The target is an MmpS family transport accessory protein from Sphingobacterium.

Target sequence: MKNLRNLSLILLSLTFTLSSCSKDDEPTPGSETKEVQYKIIGSTGVNISTIVYYDGDTPVSKTGNFGSEWTSEAKISTKTPMISANGMGPNDNSTLKAQIIVDGKVVKESAASTGKILQTNVSLF

Starting minibinder: QSEEEEERRKKIKAMLRIAEAWIEIAEKFAKKKAESEEEEEAEEVEINIMMALRNAESIISQMEALA

Computed backbone of the complex, before any changes:
């Protein structure tokens, strides 16, 4: 297996390092719950295939054929707003970007990635 | 111990969980590839494996910069 073993070893190493810190049962000061909506926007012909985002304290993953635009439920509560997504476009000029929306207003937006193989992410933490 | 360091550890922990989610996605696609009976389907699934791994690598790199 090409890269999976290396990534797993790196991730395990980082997990071990973090485990040497005190355990944290309380989501805590400096981190407040936000109510957000996520949006993924591709140019014409892009198909969004995989989406990962925070809902609460748990990442949610979705795979499928979502077309060129995807929007989450209107109010997602989380202390760690973050979304990432993958897609494929029909040509080298295809684009993909992500947005975090609060109270109907885009508060953060990724730079558009460009190409036939497209990846985007954005976070508010 | 400082509050700034605690905040950094929380960011790293949250990013770690996203990286884990992308690795799980890559593993699911790897299983799907192993079960594929058509070369065209297997090639598309291979692209999805690559993309998921690159997302995890990107997040891990950001975590290392914060650590």
């Amino acid at each position: 297996m090409k890269n999976l073993r290396n990534l797993s070893l790196i991730l395990l190493s980082l997990t071990f390092t973090l485990s040497s810190c005190s355990k944290d049962d309380e989501p805590t000061p400096g981190s407040e719950t936000k109510e957000v909506q996520y949006k993924i926007i591709g140019s014409t012909g892009v198909n969004i295939s995989t989406i990962v985002y925070y809902d609460g304290d748990t990442p949610v993953s979705k795979t499928g054929n979502f077309g060129s635009e995807w929007t989450s439920e209107a109010k997602i509560s989380t202390k760690t707003p973050m979304i990432s997504a993958n897609g494929m476009g029909p040509n080298d000029n295809s684009t993909l970007k992500a947005q975090i929306i609060v109270d109907g207003k885009v508060v953060k937006e990724s730079a558009a990635s460009t190409g036939k193989i497209l990846q985007t992410n954005v976070s508010l933490f | 111990q400082s509050e700034e360091e605690e905040e950094r550890r929380k960011k790293i922990k949250a990013m770690l969980r996203i990286a884990e989610a992308w690795i799980e996605i890559a593993e699911k696609f790897a299983k799907k590839k192993a079960e594929s009976e058509e070369e065209e389907e297997a090639e598309e699934v291979e692209i999805n494996i690559m993309m998921a791994l690159r997302n995890a690598e990107s997040i891990i790199s950001q975590m290392e910069a914060l650590a």

Nothing here was measured: both the structures and the binding effects are computational predictions.

The first mutant changes lysine 10 to isoleucine in the binder's first helix, where the lysine hydrogen bonds to target Thr28. The predicted outcome is a loss of affinity. Isoleucine cannot make that bond and only grazes target Gly30 and Thr80. The binder also shifts, losing contacts with target Leu7 and Leu11, so the lysine may help hold it in position. The starting design remains the running best.

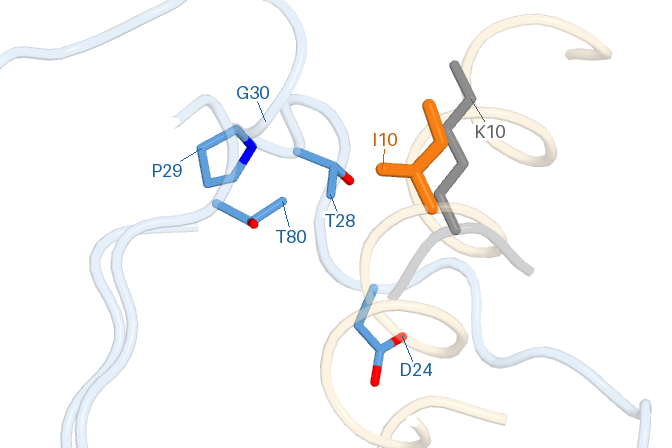
Lysine 10 to isoleucine near target Thr28, Gly30 and Thr80, with the old side chain gray, the new one orange and target residues blue. Only one of the repeated predictions is pictured each time, with dashes for its possible hydrogen bonds; the text follows the consensus of the predictions, so the two can differ.

The next mutant combines lysine 10 to isoleucine, lysine 13 to arginine and, in the second helix, methionine 51 to leucine. Binder Lys10 bonds to target Thr28, Lys13 sits at the edge of the interface, and Met51 rests on target Asn86, Met88 and Ile117. Together these are predicted to make the binder bind worse. The bond to target Thr28 is lost again, and the leucine keeps only Asn86 and Ile117. Position 10 is a likely contributor, since that mutation hurts on its own.

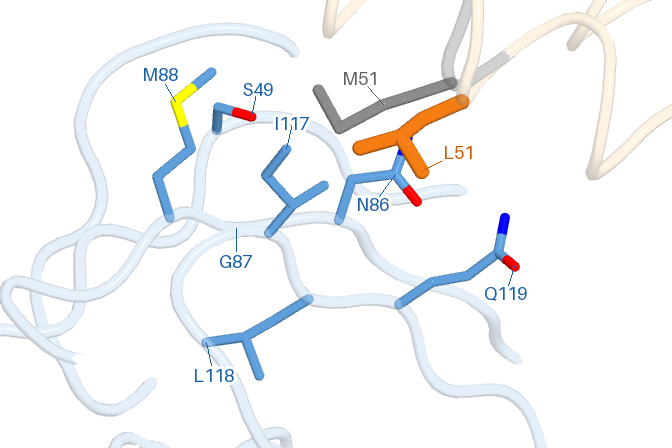
Methionine 51 to leucine, with target Asn86, Met88 and Ile117.

Arginine 9 to alanine trims a first-helix side chain that lies against target Cys21. Relative to the running best, it seems to leave modelled complex formation unaffected. The alanine has no lasting contact with the target, which suggests the arginine's contact is worth little. The mutation is not kept.

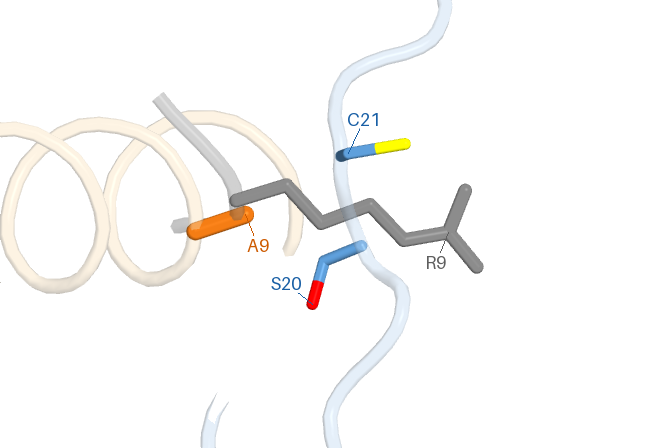
Arginine 9 to alanine, with target Ser20 and Cys21.

In the second helix, one mutant changes valine 45 to leucine, methionine 51 to leucine and asparagine 55 to glutamine. The valine has no regular partner on the target, the methionine touches target Asn86, Met88 and Ile117, and the asparagine hydrogen bonds to Asn86. With these mutations applied, binding is expected to go up sharply.

Binder Leu51 now fits against target Asn86, Ile117 and Gln119, with backbone hydrogen bonds to Asn86 and Gln119. Binder Gln55 keeps the bond to target Asn86 and adds bonds to the backbone of Ala85 and Thr120, while binder Leu45 stays out of contact. Glutamine's extra methylene plausibly lets its amide reach both target strands, though no single mutation can be credited. All three are carried forward in the new running best.

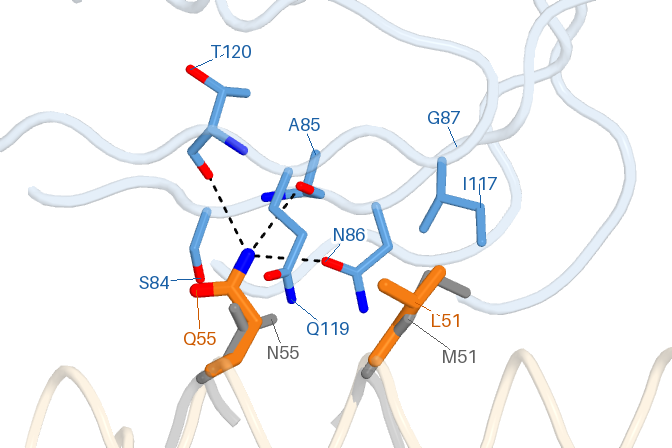
Methionine 51 to leucine and asparagine 55 to glutamine, with target Ala85, Asn86, Ile117, Gln119 and Thr120.

Leucine 51 to phenylalanine replaces the side chain now sitting on target Asn86, Ile117 and Gln119. When you put it into the binder, predicted affinity falls. The backbone hydrogen bonds survive, but the ring lies on target Met88 and Ile117, giving up the packing against Asn86 and Gln119. Binder Ile47 also loses its contact with target Met88. A flat, bulky ring probably fits this strand surface less well than leucine does.

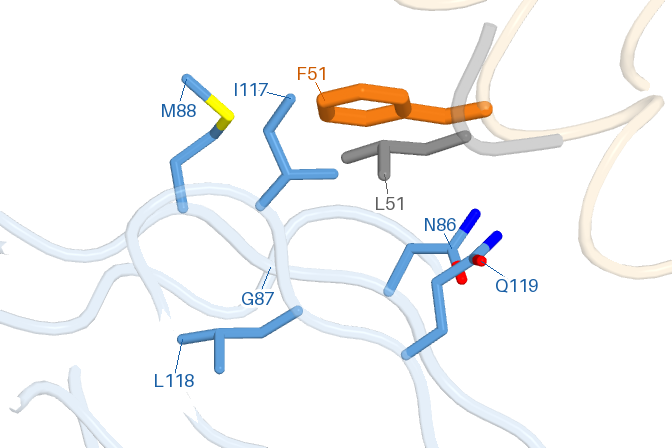
Leucine 51 to phenylalanine, with target Asn86, Met88, Ile117 and Gln119.

Next come alanine 14 to glutamate, leucine 53 to methionine and glutamate 57 to glycine. The alanine touches target Tyr54, Thr80 and Phe125, with a backbone hydrogen bond to Tyr54. Binder Leu53 touches target Leu4 and Leu7, and binder Glu57 also meets Leu7. The computed verdict is reduced binding. The new glutamate adds a bond to target Tyr54, but positions 53 and 57 both let go of the target helix. That lost packing, perhaps along with glycine's poor helix propensity, may outweigh the added bond.

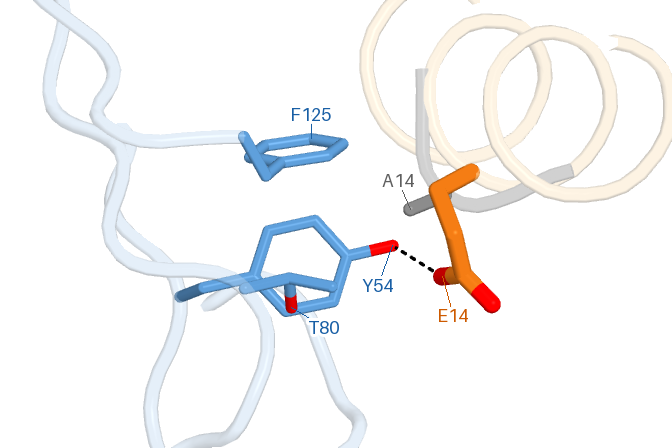
Alanine 14 to glutamate, with target Tyr54, Thr80 and Phe125.

Glutamate 6 to arginine reverses a charge near the binder's N-terminus, where the glutamate just brushes target Thr28. The prediction is no change in affinity. The arginine finds no consistent partner, and binder Ile60 loses target Leu11. Position 6 is probably too peripheral for its charge to matter.

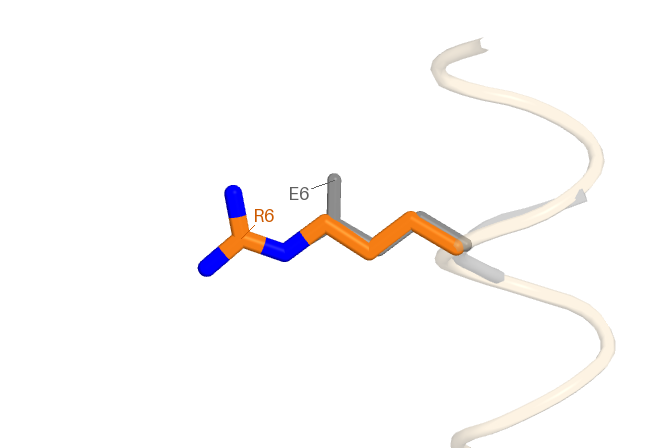
Glutamate 6 to arginine, with the old binder overlaid on the new pose and no target residue near enough to draw.

Glutamate 27 to glutamine neutralizes a first-helix residue that leans on target Leu4. The mutant is predicted to bind no differently. The glutamine drops that contact, binder Ile60 again leaves target Leu11, and binder Glu6 comes near the like-charged target Asp24. The contact at position 27 appears dispensable.

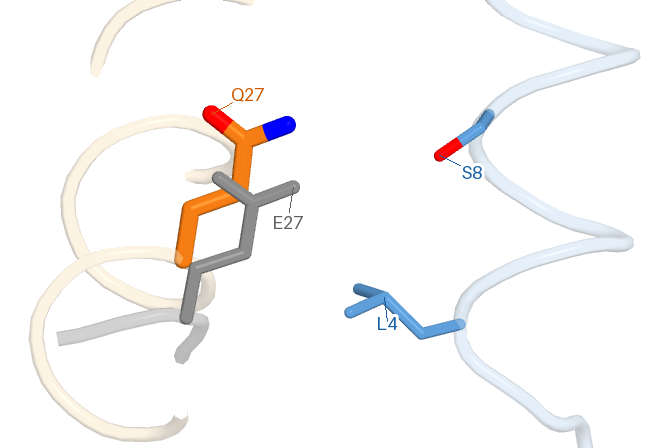
Glutamate 27 to glutamine, with target Leu4 and Ser8.

Another mutant changes arginine 17 to lysine, glutamate 20 to aspartate and glutamate 27 to asparagine. The arginine bonds to the backbone of target Asp57 and lies on Pro59, while the glutamates touch target Leu11 and Leu4, respectively. Compared with the running best, modelled complex formation seems unaffected. Lysine reproduces both of the arginine's contacts, the two shorter polar residues lose theirs, and binder Leu16 and Ile60 come off target Leu11. Some of the packing around that leucine is apparently expendable.

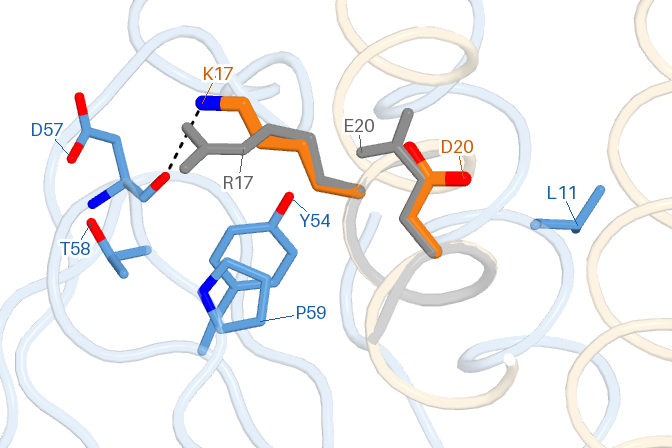
Arginine 17 to lysine and glutamate 20 to aspartate, with target Leu11, Asp57 and Pro59.

Now take arginine 9 to lysine, lysine 11 to proline and glutamate 20 to proline. The original residues touch target Cys21, Phe125 and Leu11, respectively, and binder Lys11 also bonds to the backbone of that phenylalanine. If you apply all three, binding is expected to go down. Of those interactions, only the packing on target Phe125 remains. Binder Ile18 also loses target Val52, and binder Trp22 loses its bond to target Ser84. Proline lacks the backbone NH that a helix relies on, so two of them probably distort the first helix.

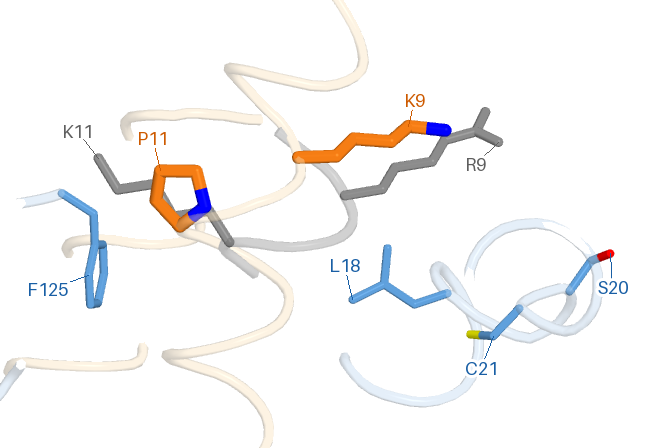
Arginine 9 to lysine and lysine 11 to proline, with target Cys21 and Phe125.

Alanine 14 to tryptophan, leucine 16 to alanine and arginine 17 to isoleucine alter the middle of the same helix. The alanine sits by target Tyr54, Thr80 and Phe125, the leucine by Leu11 and Thr15, and the arginine by Asp57 and Pro59. When these go into the binder, predicted affinity holds. Tryptophan keeps the backbone bond to target Tyr54 and touches Thr80 and Phe125, while the new alanine hardly reaches the target. Isoleucine retains target Pro59 without the Asp57 bond. Either these positions are tolerant or the gains and losses cancel, and the running best stays as it is.

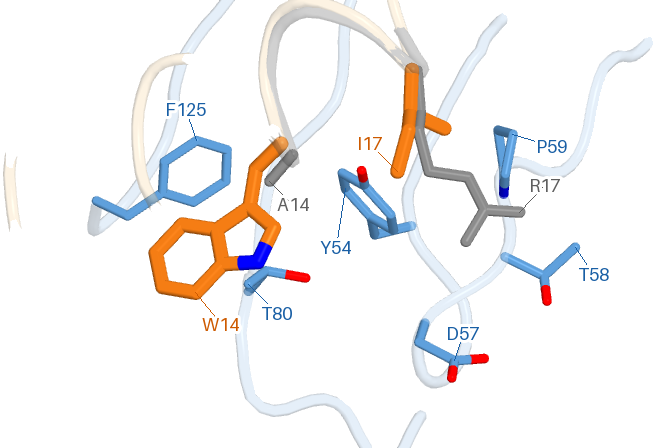
Alanine 14 to tryptophan and arginine 17 to isoleucine, with target Tyr54, Asp57, Pro59, Thr80 and Phe125.

The following mutant carries alanine 14 to leucine, leucine 51 to tyrosine and isoleucine 60 to methionine. Beforehand, position 14 touches target Tyr54, Thr80 and Phe125, position 51 touches Asn86, Ile117 and Gln119, and position 60 touches Leu11. The predicted verdict is greatly reduced binding. Binder Leu14 preserves the alanine's contacts, but Met60 has no stable partner. Like phenylalanine, the tyrosine lies on target Met88 and Ile117 and no longer packs against Asn86 or Gln119. That makes the ring a likely cause, although the other mutations may contribute.

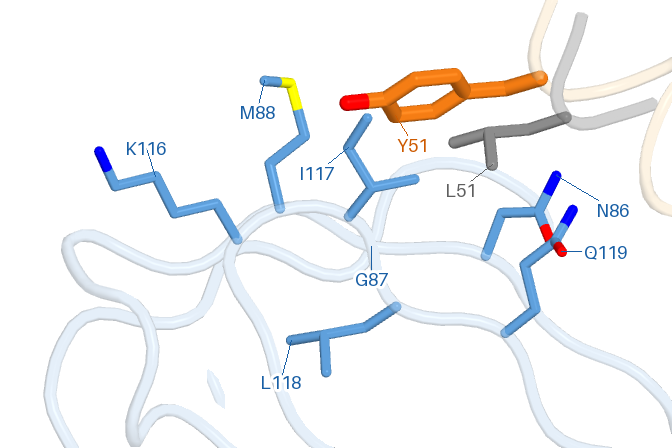
Leucine 51 to tyrosine, with target Asn86, Met88, Ile117 and Gln119.

Methionine 63 to tryptophan enlarges a residue near the binder's C-terminus that contacts target Leu14. A loss of affinity is predicted. The tryptophan does not settle on the target, and binder Leu51 loses its packing against target Gln119, although binder Gln55 and Gln62 gain bonds to target Asn121. Flexible methionine may simply fit beside the target helix better than a rigid indole.

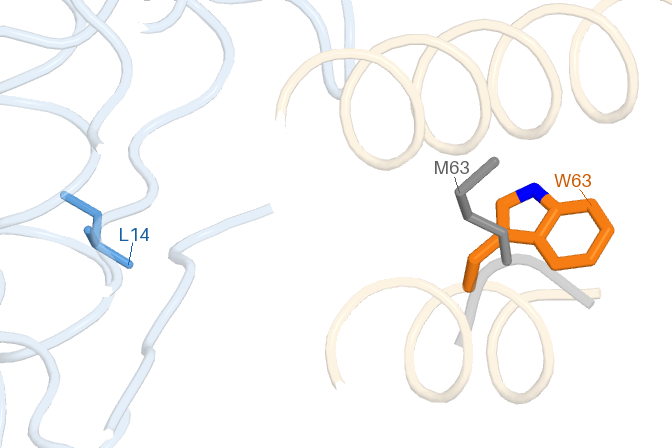
Methionine 63 to tryptophan, with target Leu14.

Arginine 17 to tryptophan, tryptophan 22 to lysine and arginine 54 to threonine come as a set. Binder Arg17 engages target Asp57 and Pro59, and binder Arg54 touches target Gln119. Binder Trp22 covers target Thr50, Val52, Ser84, Ala85 and Asn86, with a hydrogen bond to Ser84. The set is predicted to make the binder bind far worse. The complex cannot be modelled reliably, so there are no new contacts to explain the result. Placing a charged lysine against target Val52 could be costly, but that is only a guess.

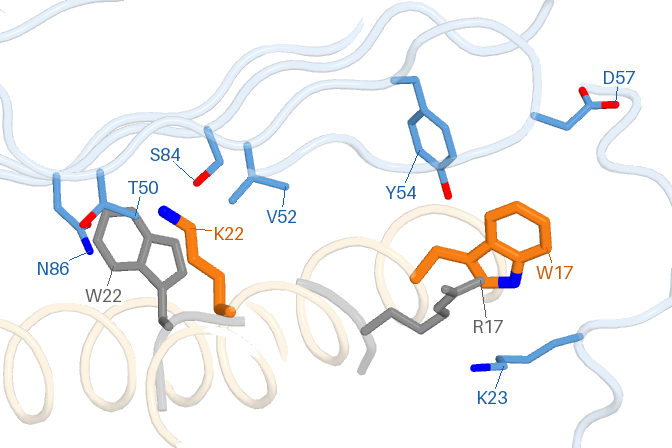
Arginine 17 to tryptophan and tryptophan 22 to lysine, with target Thr50, Val52, Asp57 and Ser84.

Arginine 9 to lysine, this time alone, alters the residue beside target Cys21. Against the running best, it seems to leave predicted complex formation unchanged. The lysine only skims Cys21, which agrees with the alanine mutant in suggesting that position 9 contributes little.

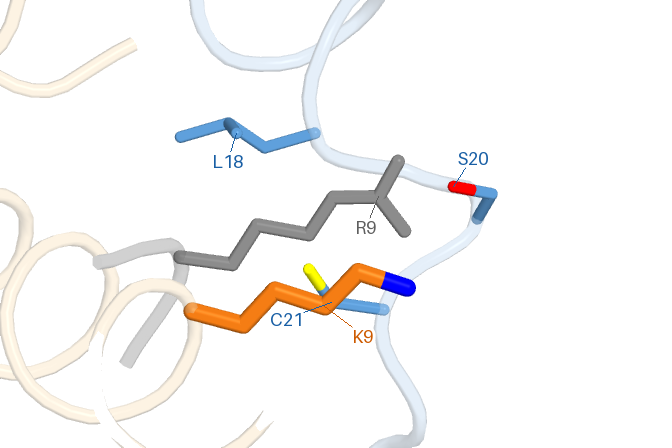
Arginine 9 to lysine, with target Leu18, Ser20 and Cys21.

Consider arginine 9 to glutamine, lysine 10 to serine and leucine 51 to tyrosine. The arginine touches target Cys21, the lysine bonds to Thr28, and the leucine rests on Asn86, Ile117 and Gln119. Apply these and computed binding goes down steeply. The glutamine loses target Cys21, the serine bonds to the Thr28 backbone, and the tyrosine again lies on Met88 and Ile117. The whole binder moves, shedding contacts with target Leu7, Leu11 and Leu18. Every mutant with an aromatic residue at 51 has fared worse, which points to the ring, though losing binder Lys10 may add to the damage.

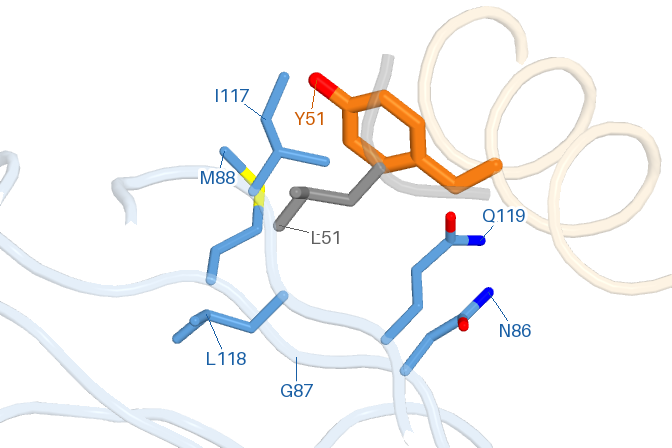
Leucine 51 to tyrosine, beside target Asn86, Gly87, Met88, Ile117 and Gln119.

Tryptophan 22 to leucine shrinks the first-helix residue that spans target Thr50, Val52, Ser84, Ala85 and Asn86 and hydrogen bonds to Ser84. When you make this mutation, predicted affinity rises.

The leucine itself touches only target Val52, but other contacts rearrange. Binder Lys11 gains a bond to target Ser123, binder Met15 reaches target Met82, and binder Ile25 reaches target Thr63, while binder positions 14, 18 and 51 give up some packing. A smaller hydrophobic side chain may let the helix settle more comfortably on the strands, so broad contact does not necessarily mean a good fit. This mutant becomes the running best.

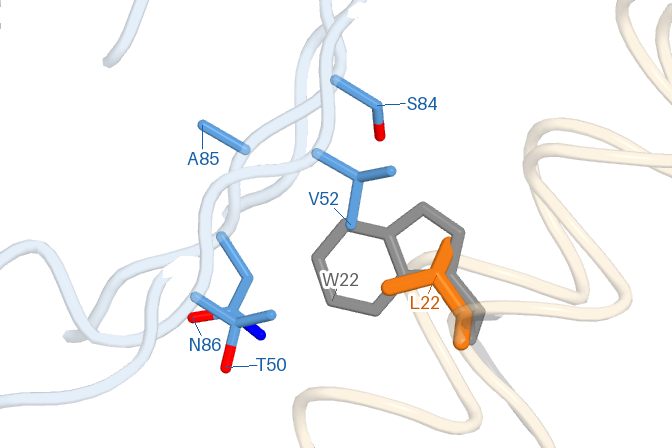
Tryptophan 22 to leucine, with target Thr50, Val52, Ser84, Ala85 and Asn86.

On that background come alanine 14 to isoleucine, leucine 22 to valine and glutamine 55 to histidine. The alanine touches target Tyr54 and Phe125, and the leucine touches Val52. The glutamine now bonds to target Ser84 and Asn86 and lies against Ala85, Asn86 and Gln119. The modelled verdict is reduced binding. Isoleucine adds target Pro29 and Thr80, but valine scarcely reaches Val52, and histidine loses the bond to the Ser84 backbone while keeping the other bonds. Binder Lys11 also loses target Ser123, and binder Leu51 no longer packs against target Asn86. Valine may be too short or histidine too rigid, but their effects cannot be separated.

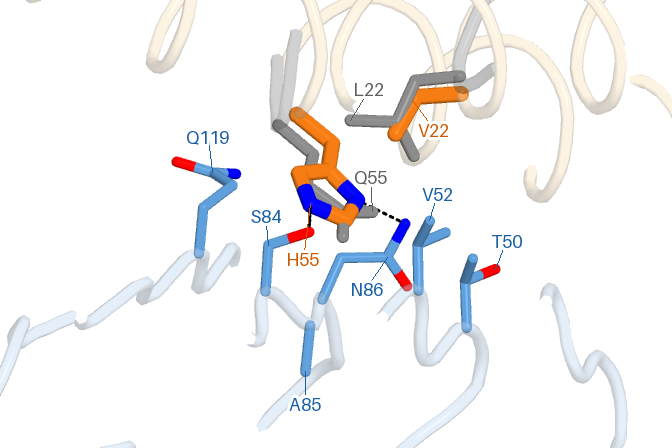
Glutamine 55 to histidine and leucine 22 to valine, with target Val52, Ser84, Asn86 and Gln119.

The best design overall carries tryptophan 22 to leucine, valine 45 to leucine, methionine 51 to leucine and asparagine 55 to glutamine. It is predicted to bind far better than the starting design, and its interface is modelled with confidence.

Final sequence: QSEEEEERRKKIKAMLRIAEALIEIAEKFAKKKAESEEEEEAEELEINIMLALRQAESIISQMEALA

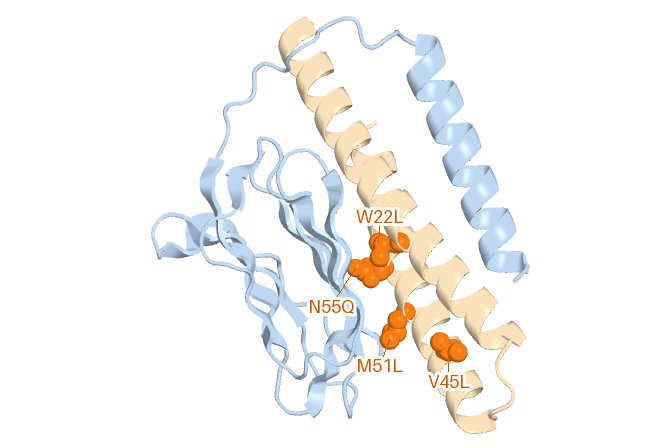
The whole final complex, with the target pale blue, the binder pale orange and the side chains that differ from the start shown as orange spheres.

For this target, the predictions favor medium-sized aliphatic side chains on the strand surface, next to a polar group that can reach the target backbone. That means binder Leu22 against target Val52, binder Leu51 against target Asn86, and binder Gln55 bonding to target Ser84 and Asn86. Only the gain from Leu22 is isolated, since the other two arrive together with Leu45. The predictions also favor keeping binder Lys10 and Met63 and, less certainly, Leu53 and Glu57 on the side facing the target's N-terminal helix.

Binder positions 6, 9 and 27 tolerate the replacements tried, and position 17 accepts lysine or isoleucine in combination with other mutations. The predictions argue against aromatic rings at 51, tryptophan at 63 and isoleucine at 10. On the weaker evidence of combined mutants, they also argue against proline or glycine within the helices, and against a charged or undersized side chain at 22.